User: The target is glutamate 5-kinase from the Terrabacteria group.

Target sequence: MGTRFFSRDQGLGAFKLWLLHGKPVSGRVYVDEGAARAVCCNASLLPVGITGVEGSFSAGDAVSVCDQEGRELARGIVDYSSEELEAVKGLRSQEAAEVLPHTSPDAIHRDYLVLVE

Starting nanobody, numbered sequentially along its chain: EVQLVESGGGVVQPGGSLRLSCAASGFAISKLIMYWYRQAAGIERELIASIFKSGDPGYVDSVKGRFTISRDNSENTMYLQMNSLRAEDTGLYYCAALLLTSGRRYSGNYLYWGQGTLVTVSS

This is the structural model for those sequences.
């Protein structure tokens, strides 16, 4: 099911506009300092770097990625539901496999993560 | 403090059914993520099923379609209906409950365990 608007005028324009302005966010994820730096450096957001989850969402929904002060750093498309993410937040992948029957390596893949200005 | 007590284990023939119960006290199960794990002799404990606060279930592939996790919030009890049992389902079955930390900063989740109930599938 393809929901992305891919006309890449000048690179990321259409996708970025869609994610930042055209698609409502369904929740928030809060990240530690290390994850905040990694996201700002074009890395995927991993469950181990997530410290809190707000809202109710499904895999494939858009969320805000916020620092510990609540400032929005990015928006992205999550690979986990909110309930799944609550269970695996702060855990490494091996630990996550002990509390979910199926896991993804990324909470938000870098290709679906867009920094806010 | 969450306390969990399993019951319903026993001896059953292959192809048979059993229903396990996990009675919880100390917290409302509607506020917890609940699990069934099993441990066969000589093997590490493995997750087999989960039920989220919403009531949504999850299963590992080896039990999907044969086992059903459910709960009754008014009785504060979780269940595992096990159908089409096989010899490899033999083991000690544990219920577990995950108490989540809240807020913006992660301070660790805690997993509470029951004592287990034995299921033996043999002819």
């Amino acid at each position: 099911m393809g929901t992305r608007f891919f006309s890449r005028d000048q690179g990321l324009g259409a996708f970025k506009l869609w994610l930042l302005h055209g698609k409502p966010v369904s929740g928030r994820v809060y990240v530690d300092e290390g994850a905040a730096r990694a996201v700002c450096c074009n890395a995927s957001l991993l469950p181990v770097g997530i410290t809190g989850v707000e809202g109710s969402f499904s895999a494939g929904d858009a969320v805000s990625v916020c620092d510990q002060e609540g400032r929005e750093l990015a928006r992205g498309i999550v690979d986990y539901s909110s309930e799944e993410l609550e269970a695996v937040k702060g855990l490494r992948s091996q630990e996550a496999a002990e509390v979910l029957p199926h896991t993804s390596p990324d909470a938000i893949h870098r290709d679906y993560l867009v920094l806010v200005e | 403090e969450v306390q969990l007590v399993e019951s319903g284990g026993g001896v059953v023939q292959p192809g048979g059914s059993l229903r396990l119960s996990c009675a919880a006290s100390g917290f409302a199960i509607s506020k917890l993520i609940m699990y069934w794990y099993r441990q066969a002799a000589g093997i590490e404990r493995e997750l087999i099923a989960s039920i989220f606060k919403s009531g949504d279930p999850g299963y590992v592939d080896s039990v999907k379609g044969r086992f059903t996790i459910s709960r009754d919030n008014s009785e504060n009890t979780m269940y595992l209906q096990m159908n089409s049992l096989r010899a490899e389902d033999t083991g000690l079955y544990y219920c577990a409950a995950l108490l989540l930390t809240s807020g913006r900063r992660y301070s660790g989740n805690y997993l509470y365990w029951g004592q287990g109930t034995l299921v033996t599938v043999s002819s």

Model: All structures and outcomes here are a model's predictions, unverified by measurement.

User: The first candidate changes binder F to Y at position 52 and G to Y at position 58, in CDR2. F52 rests against target E83, E84 and L100, while G58 grazes target P101. Would the binder bind any differently?

Model: Yes, more weakly, the model predicts, so the start remains the running best. No reliable pose emerges, leaving the cause unclear.

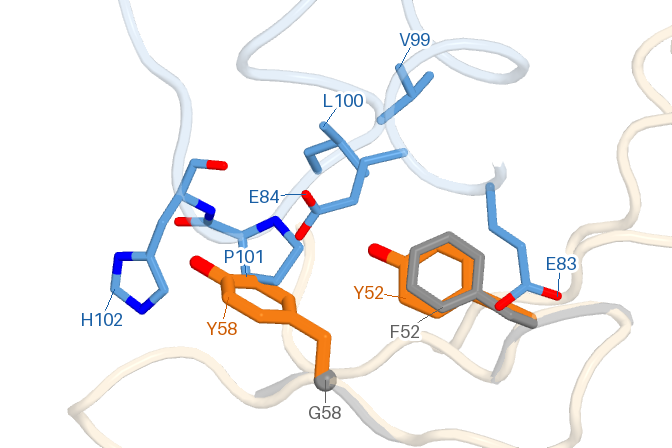
Binder F to Y at position 52 and G to Y at position 58, overlaid on the earlier pose, with old side chains gray, new ones orange, and target residues including E83, E84, L100 and P101 blue. Here and below, any dashes link polar atoms that lie close in one sampled model; the description keeps to bonds found in a majority of the models.

User: Binder L100, in CDR3, lies against E86 on a target helix. Is binding impaired by L to T at position 100?

Model: Not at all; predicted binding is greatly enhanced, and this becomes the running best. Threonine keeps the contact and hydrogen-bonds to E86, so a small hydroxyl side chain probably suits that carboxylate. Binder K53 also gains a salt bridge to E86, and binder G103 a backbone bond to target V53, though contacts with target T51 and G90 are trimmed.

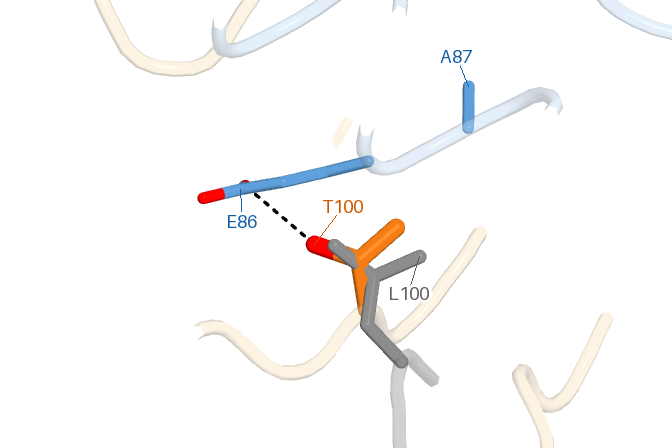
L to T at position 100, beside target E86 and A87.

User: Binder K53 makes that bridge, and both it and S54 hydrogen-bond to target E83. Are K to Y at position 53 and S to H at position 54 expected to increase affinity?

Model: No; a decrease is expected. Both new rings touch E83, but the bridge and serine's side-chain bond disappear, as does binder T100's bond to E86. This acidic patch seems to need its polar partners.

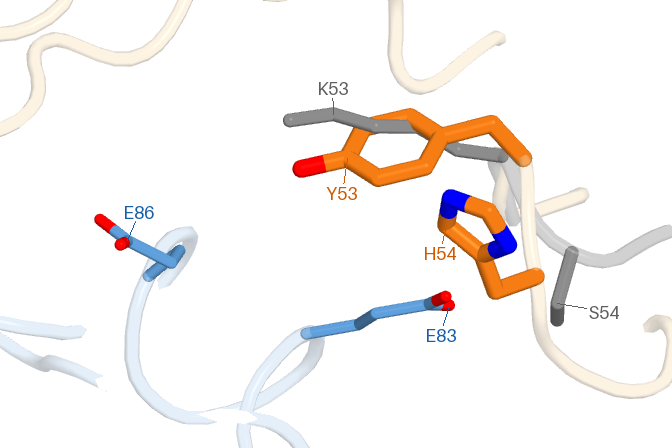
K to Y at position 53 and S to H at position 54, beside target E83 and E86.

User: In CDR3, Y106 touches target T51 and pairs with its backbone, while L111 has no lasting contact. What do Y to P at position 106 and L to K at position 111 do to the strength of the complex?

Model: They are predicted to strengthen it, and both carry forward. Proline gives up the backbone bond but nestles against target T51, G52 and K89, and binder N109 gains a bond to K89. Lysine skims target E98 and V99. Better loop shape or complementary charge could be responsible.

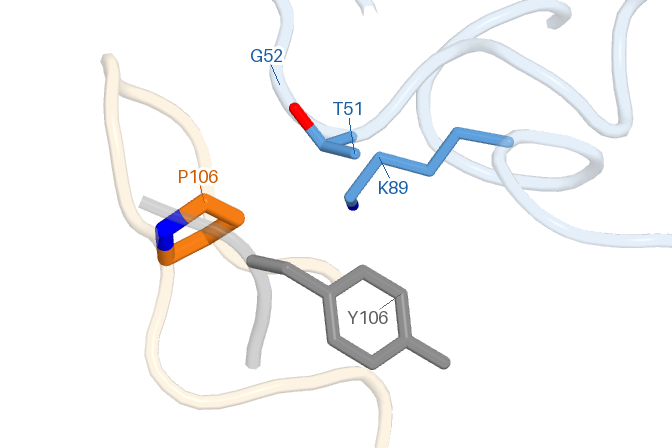
Y to P at position 106, beside target T51, G52 and K89.

User: Binder G58 grazes target P101, and binder Y59's backbone bonds to target H102. Would G to L at position 58 and Y to F at position 59 alter binding?

Model: Yes, modelled binding is far weaker. Leucine reaches P101, but the H102 bond goes, perhaps because the added bulk displaces the binder's backbone.

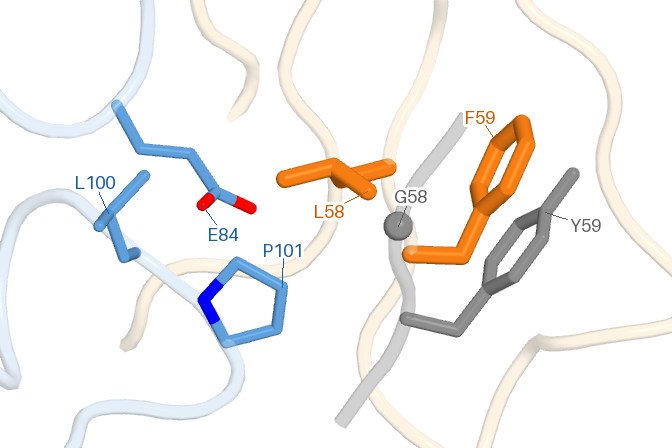
G to L at position 58 and Y to F at position 59, near target E84, L100 and P101.

User: Binder K53 and T100 both engage target E86, with K53 also contacting target E83. Is binding impaired by K to H at position 53 and T to K at position 100?

Model: Yes, severely, in the prediction. The pose is uncertain, but replacing both of these E86 partners is a plausible cause.

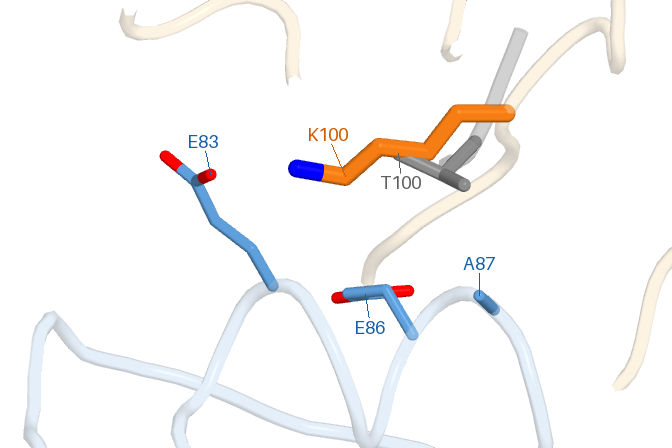
T to K at position 100, near target E83, E86 and A87.

User: Is G to A at position 58, where the binder brushes target P101, expected to increase affinity?

Model: No; essentially no change is expected, so glycine stays. Alanine meets P101, suggesting there is room for a methyl group but little to gain.

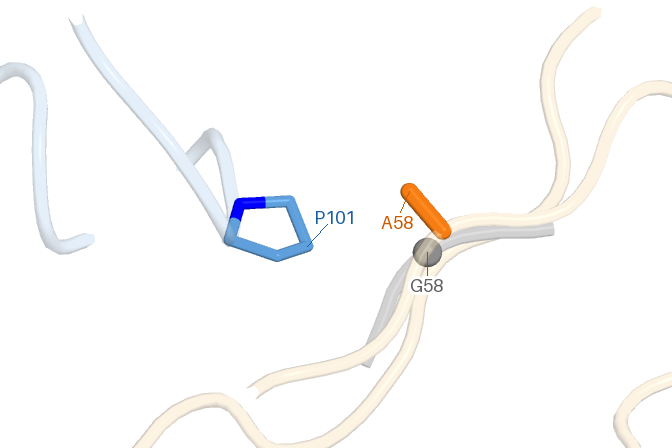
G to A at position 58, beside target P101.

User: Binder R104, in CDR3, touches target Y30 and E69. Its side chain bonds to the backbones of target Q68 and E69, and its backbone to target E54. What does R to Y at position 104 do to the complex?

Model: It weakens it, by the model's estimate. Tyrosine keeps the Y30 contact and the E54 and Q68 bonds but loses E69. Arginine's branched hydrogen-bond donor probably spans this loop better.

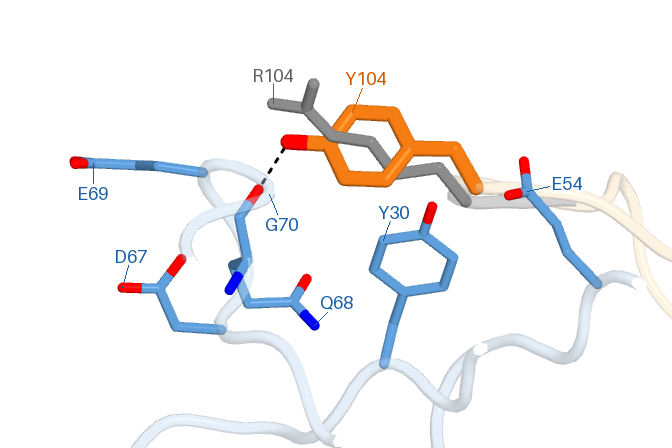
R to Y at position 104, near target Y30, E54, Q68 and E69.

User: Binder I33, in CDR1, only just reaches target E83 and A87. Would I to L at position 33 make it bind differently?

Model: Yes, more weakly, as computed. Leucine makes the same faint contacts, so they do not explain the loss.

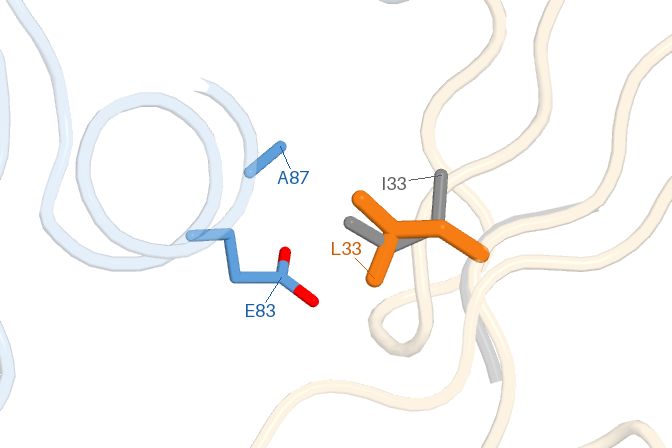
I to L at position 33, near target E83 and A87.

User: Binder T100 bonds to target E86, and binder K111 skims target E98 and V99. Is binding impaired by T to I at position 100 and K to M at position 111?

Model: Yes, predicted binding is greatly impaired, with no dependable pose. Losing threonine's hydroxyl is a likely contributor, though the lost charge may matter too.

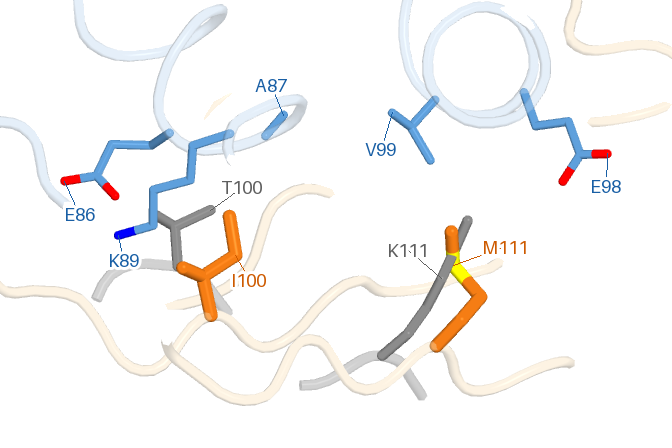
T to I at position 100 and K to M at position 111, near target E86, E98 and V99.

User: Binder R104 holds the target's Q68 and E69 loop, and binder K111 borders target E98. Are R to K at position 104 and K to L at position 111 expected to increase affinity?

Model: No; a decrease is expected. K104 bonds to E69 but no longer to Q68, and L111 finds no stable partner. Either loss could contribute.

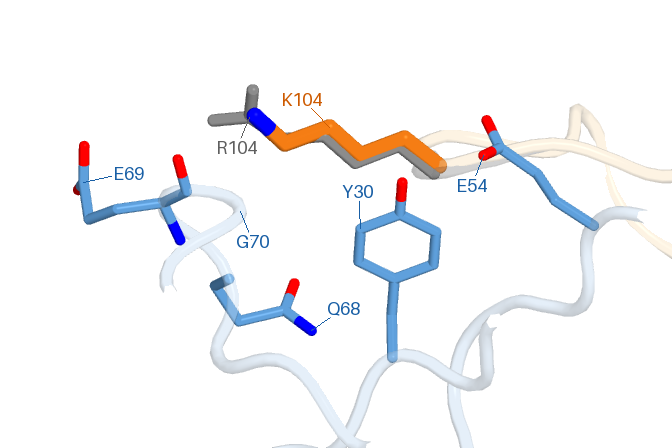
R to K at position 104, near target Y30, E54, Q68 and E69.

User: What does R to L at position 104, replacing that same loop-binding arginine, do to the complex?

Model: It is predicted to weaken it sharply. Leucine retains only the contact with target Y30, suggesting that nonpolar packing cannot replace the hydrogen bonds.

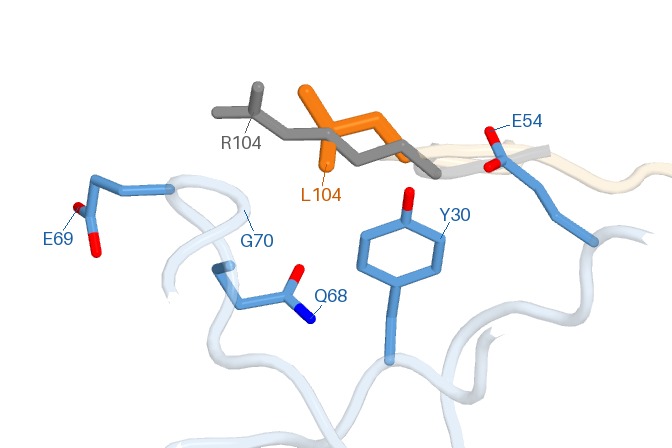
R to L at position 104, near target Y30, E54, Q68 and E69.

User: Binder T101 bonds through its backbone to target K89. Would T to S at position 101 change binding?

Model: No, predicted binding is essentially the same, and threonine stays. Serine keeps the bond, presumably because it does not involve the side chain.

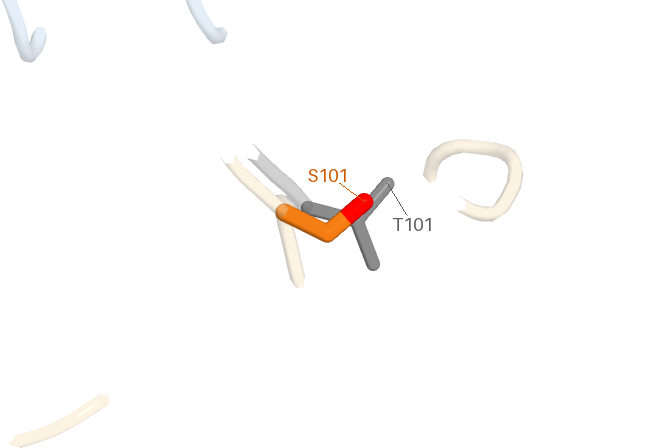
T to S at position 101 of the binder.

User: Binder R104 holds target Y30, E54, Q68 and E69, and binder R105 also bonds to Q68's backbone. Is binding impaired by R to K at position 104 and R to L at position 105?

Model: Yes, heavily, in the model. Lysine touches only Y30, and leucine scarcely reaches target T51. Losing both arginines' hydrogen bonds probably releases this target loop.

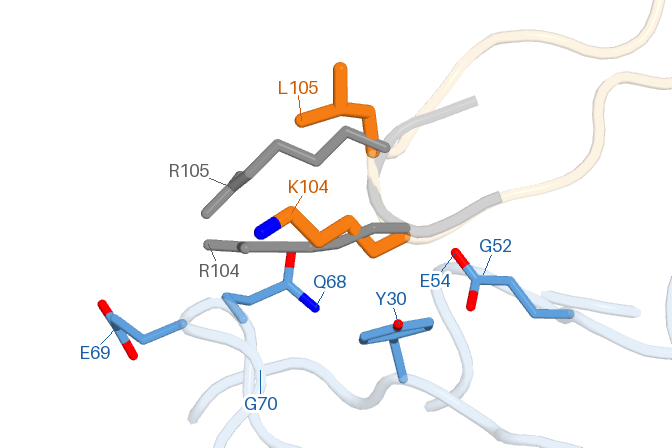
R to K at position 104 and R to L at position 105, near target Y30, Q68 and E69.

User: Binder S50 and G58 both lightly touch target P101. Are S to M at position 50 and G to F at position 58 expected to increase affinity?

Model: No; a large decrease is expected. Both press on P101, but the binder shifts, and its framework L47 loses target E98, V99 and L100. Crowding seems likely.

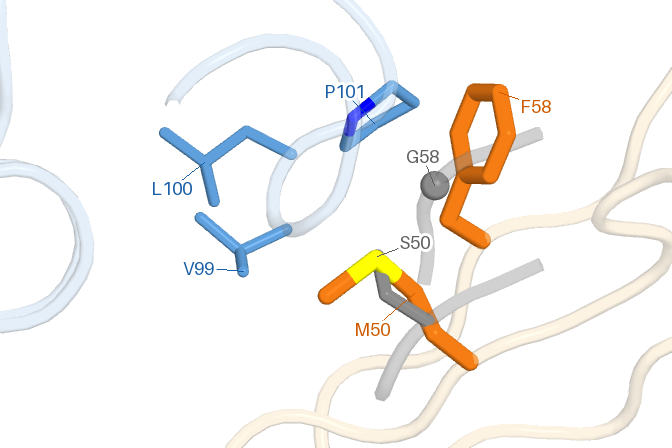
S to M at position 50 and G to F at position 58, near target V99, L100 and P101.

User: Binder F52 rests on target E83, E84 and L100, while binder N109 bonds to target K89 and E86's backbone. What do F to Y at position 52 and N to Y at position 109 do to the complex?

Model: They greatly weaken the modelled complex. Y52 gains a bond to E84 but leaves E83, and Y109 keeps neither of asparagine's bonds. The losses apparently outweigh the gain, though neither edit can be singled out.

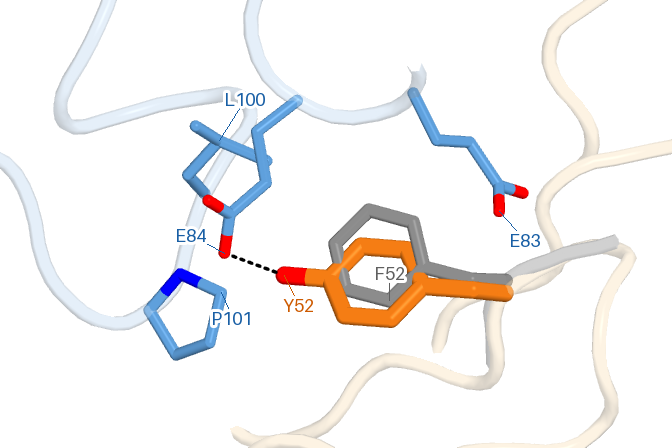
F to Y at position 52, near target E83, E84 and L100.

User: Binder F52 occupies that same patch, and binder L98 lies against target A87. Would F to R at position 52 and L to E at position 98 alter binding?

Model: Yes, predicted binding is far weaker. No trustworthy pose results, but placing charges at two packing sites may be costly.

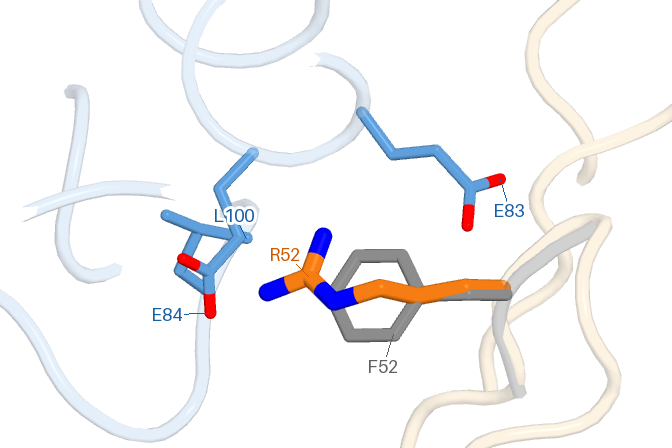
F to R at position 52, overlaid on the earlier pose, near target E83, E84 and L100.

User: Binder S50 grazes target P101, and binder Y110 has no persistent contact. Is binding impaired by S to N at position 50 and Y to R at position 110?

Model: Not at all; it is predicted to be enhanced, and both edits are kept. Asparagine settles against P101, while arginine makes no steady contact. Closer packing or longer-range attraction to the acidic surface could explain it.

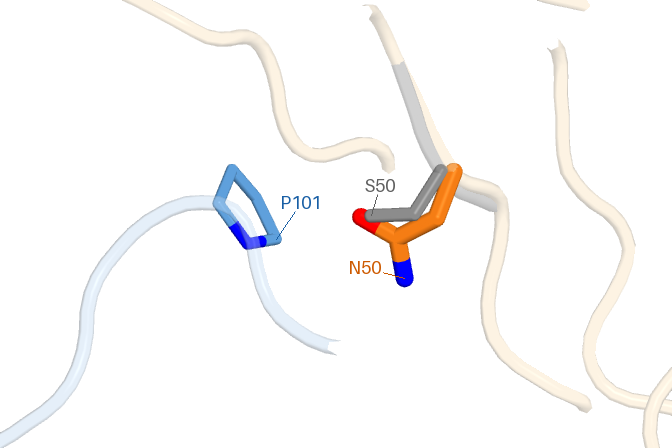
S to N at position 50, beside target P101.

User: Which design is best overall?

Model: That last candidate, predicted to bind far better than the start. It carries N50, T100, P106, R110 and K111.

Final sequence: EVQLVESGGGVVQPGGSLRLSCAASGFAISKLIMYWYRQAAGIERELIANIFKSGDPGYVDSVKGRFTISRDNSENTMYLQMNSLRAEDTGLYYCAALLTTSGRRPSGNRKYWGQGTLVTVSS

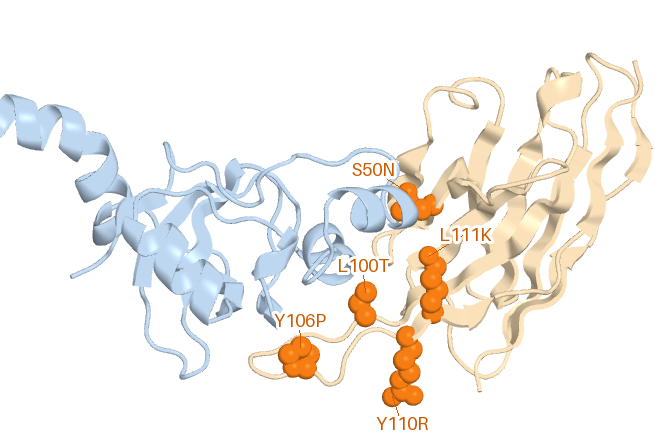
The final complex, with the target pale blue, the binder pale orange, and side chains differing from the start as orange spheres.

User: What does this target want from a binder?

Model: The predictions favor polar partners for the target's acidic helix at E83 and E86: a small hydroxyl side chain at binder position 100, supported by K53, S54 and N109. They also favor arginine at binder position 104, and probably 105, to bond to the target backbone at Q68 and E69.

Binder F52, L98 and P106 supply nonpolar packing, while binder Y35, Y37, L47 and N50 meet the target stretch from E98 to P101. Positive charge at binder positions 110 and 111 may help, though each appears only in paired edits.

On the binder, the predictions argue against leucine at 33 or 104 and nonpolar side chains at 100. Paired edits also caution against bulk at 58, lysine at 100, and replacing F52 or K53.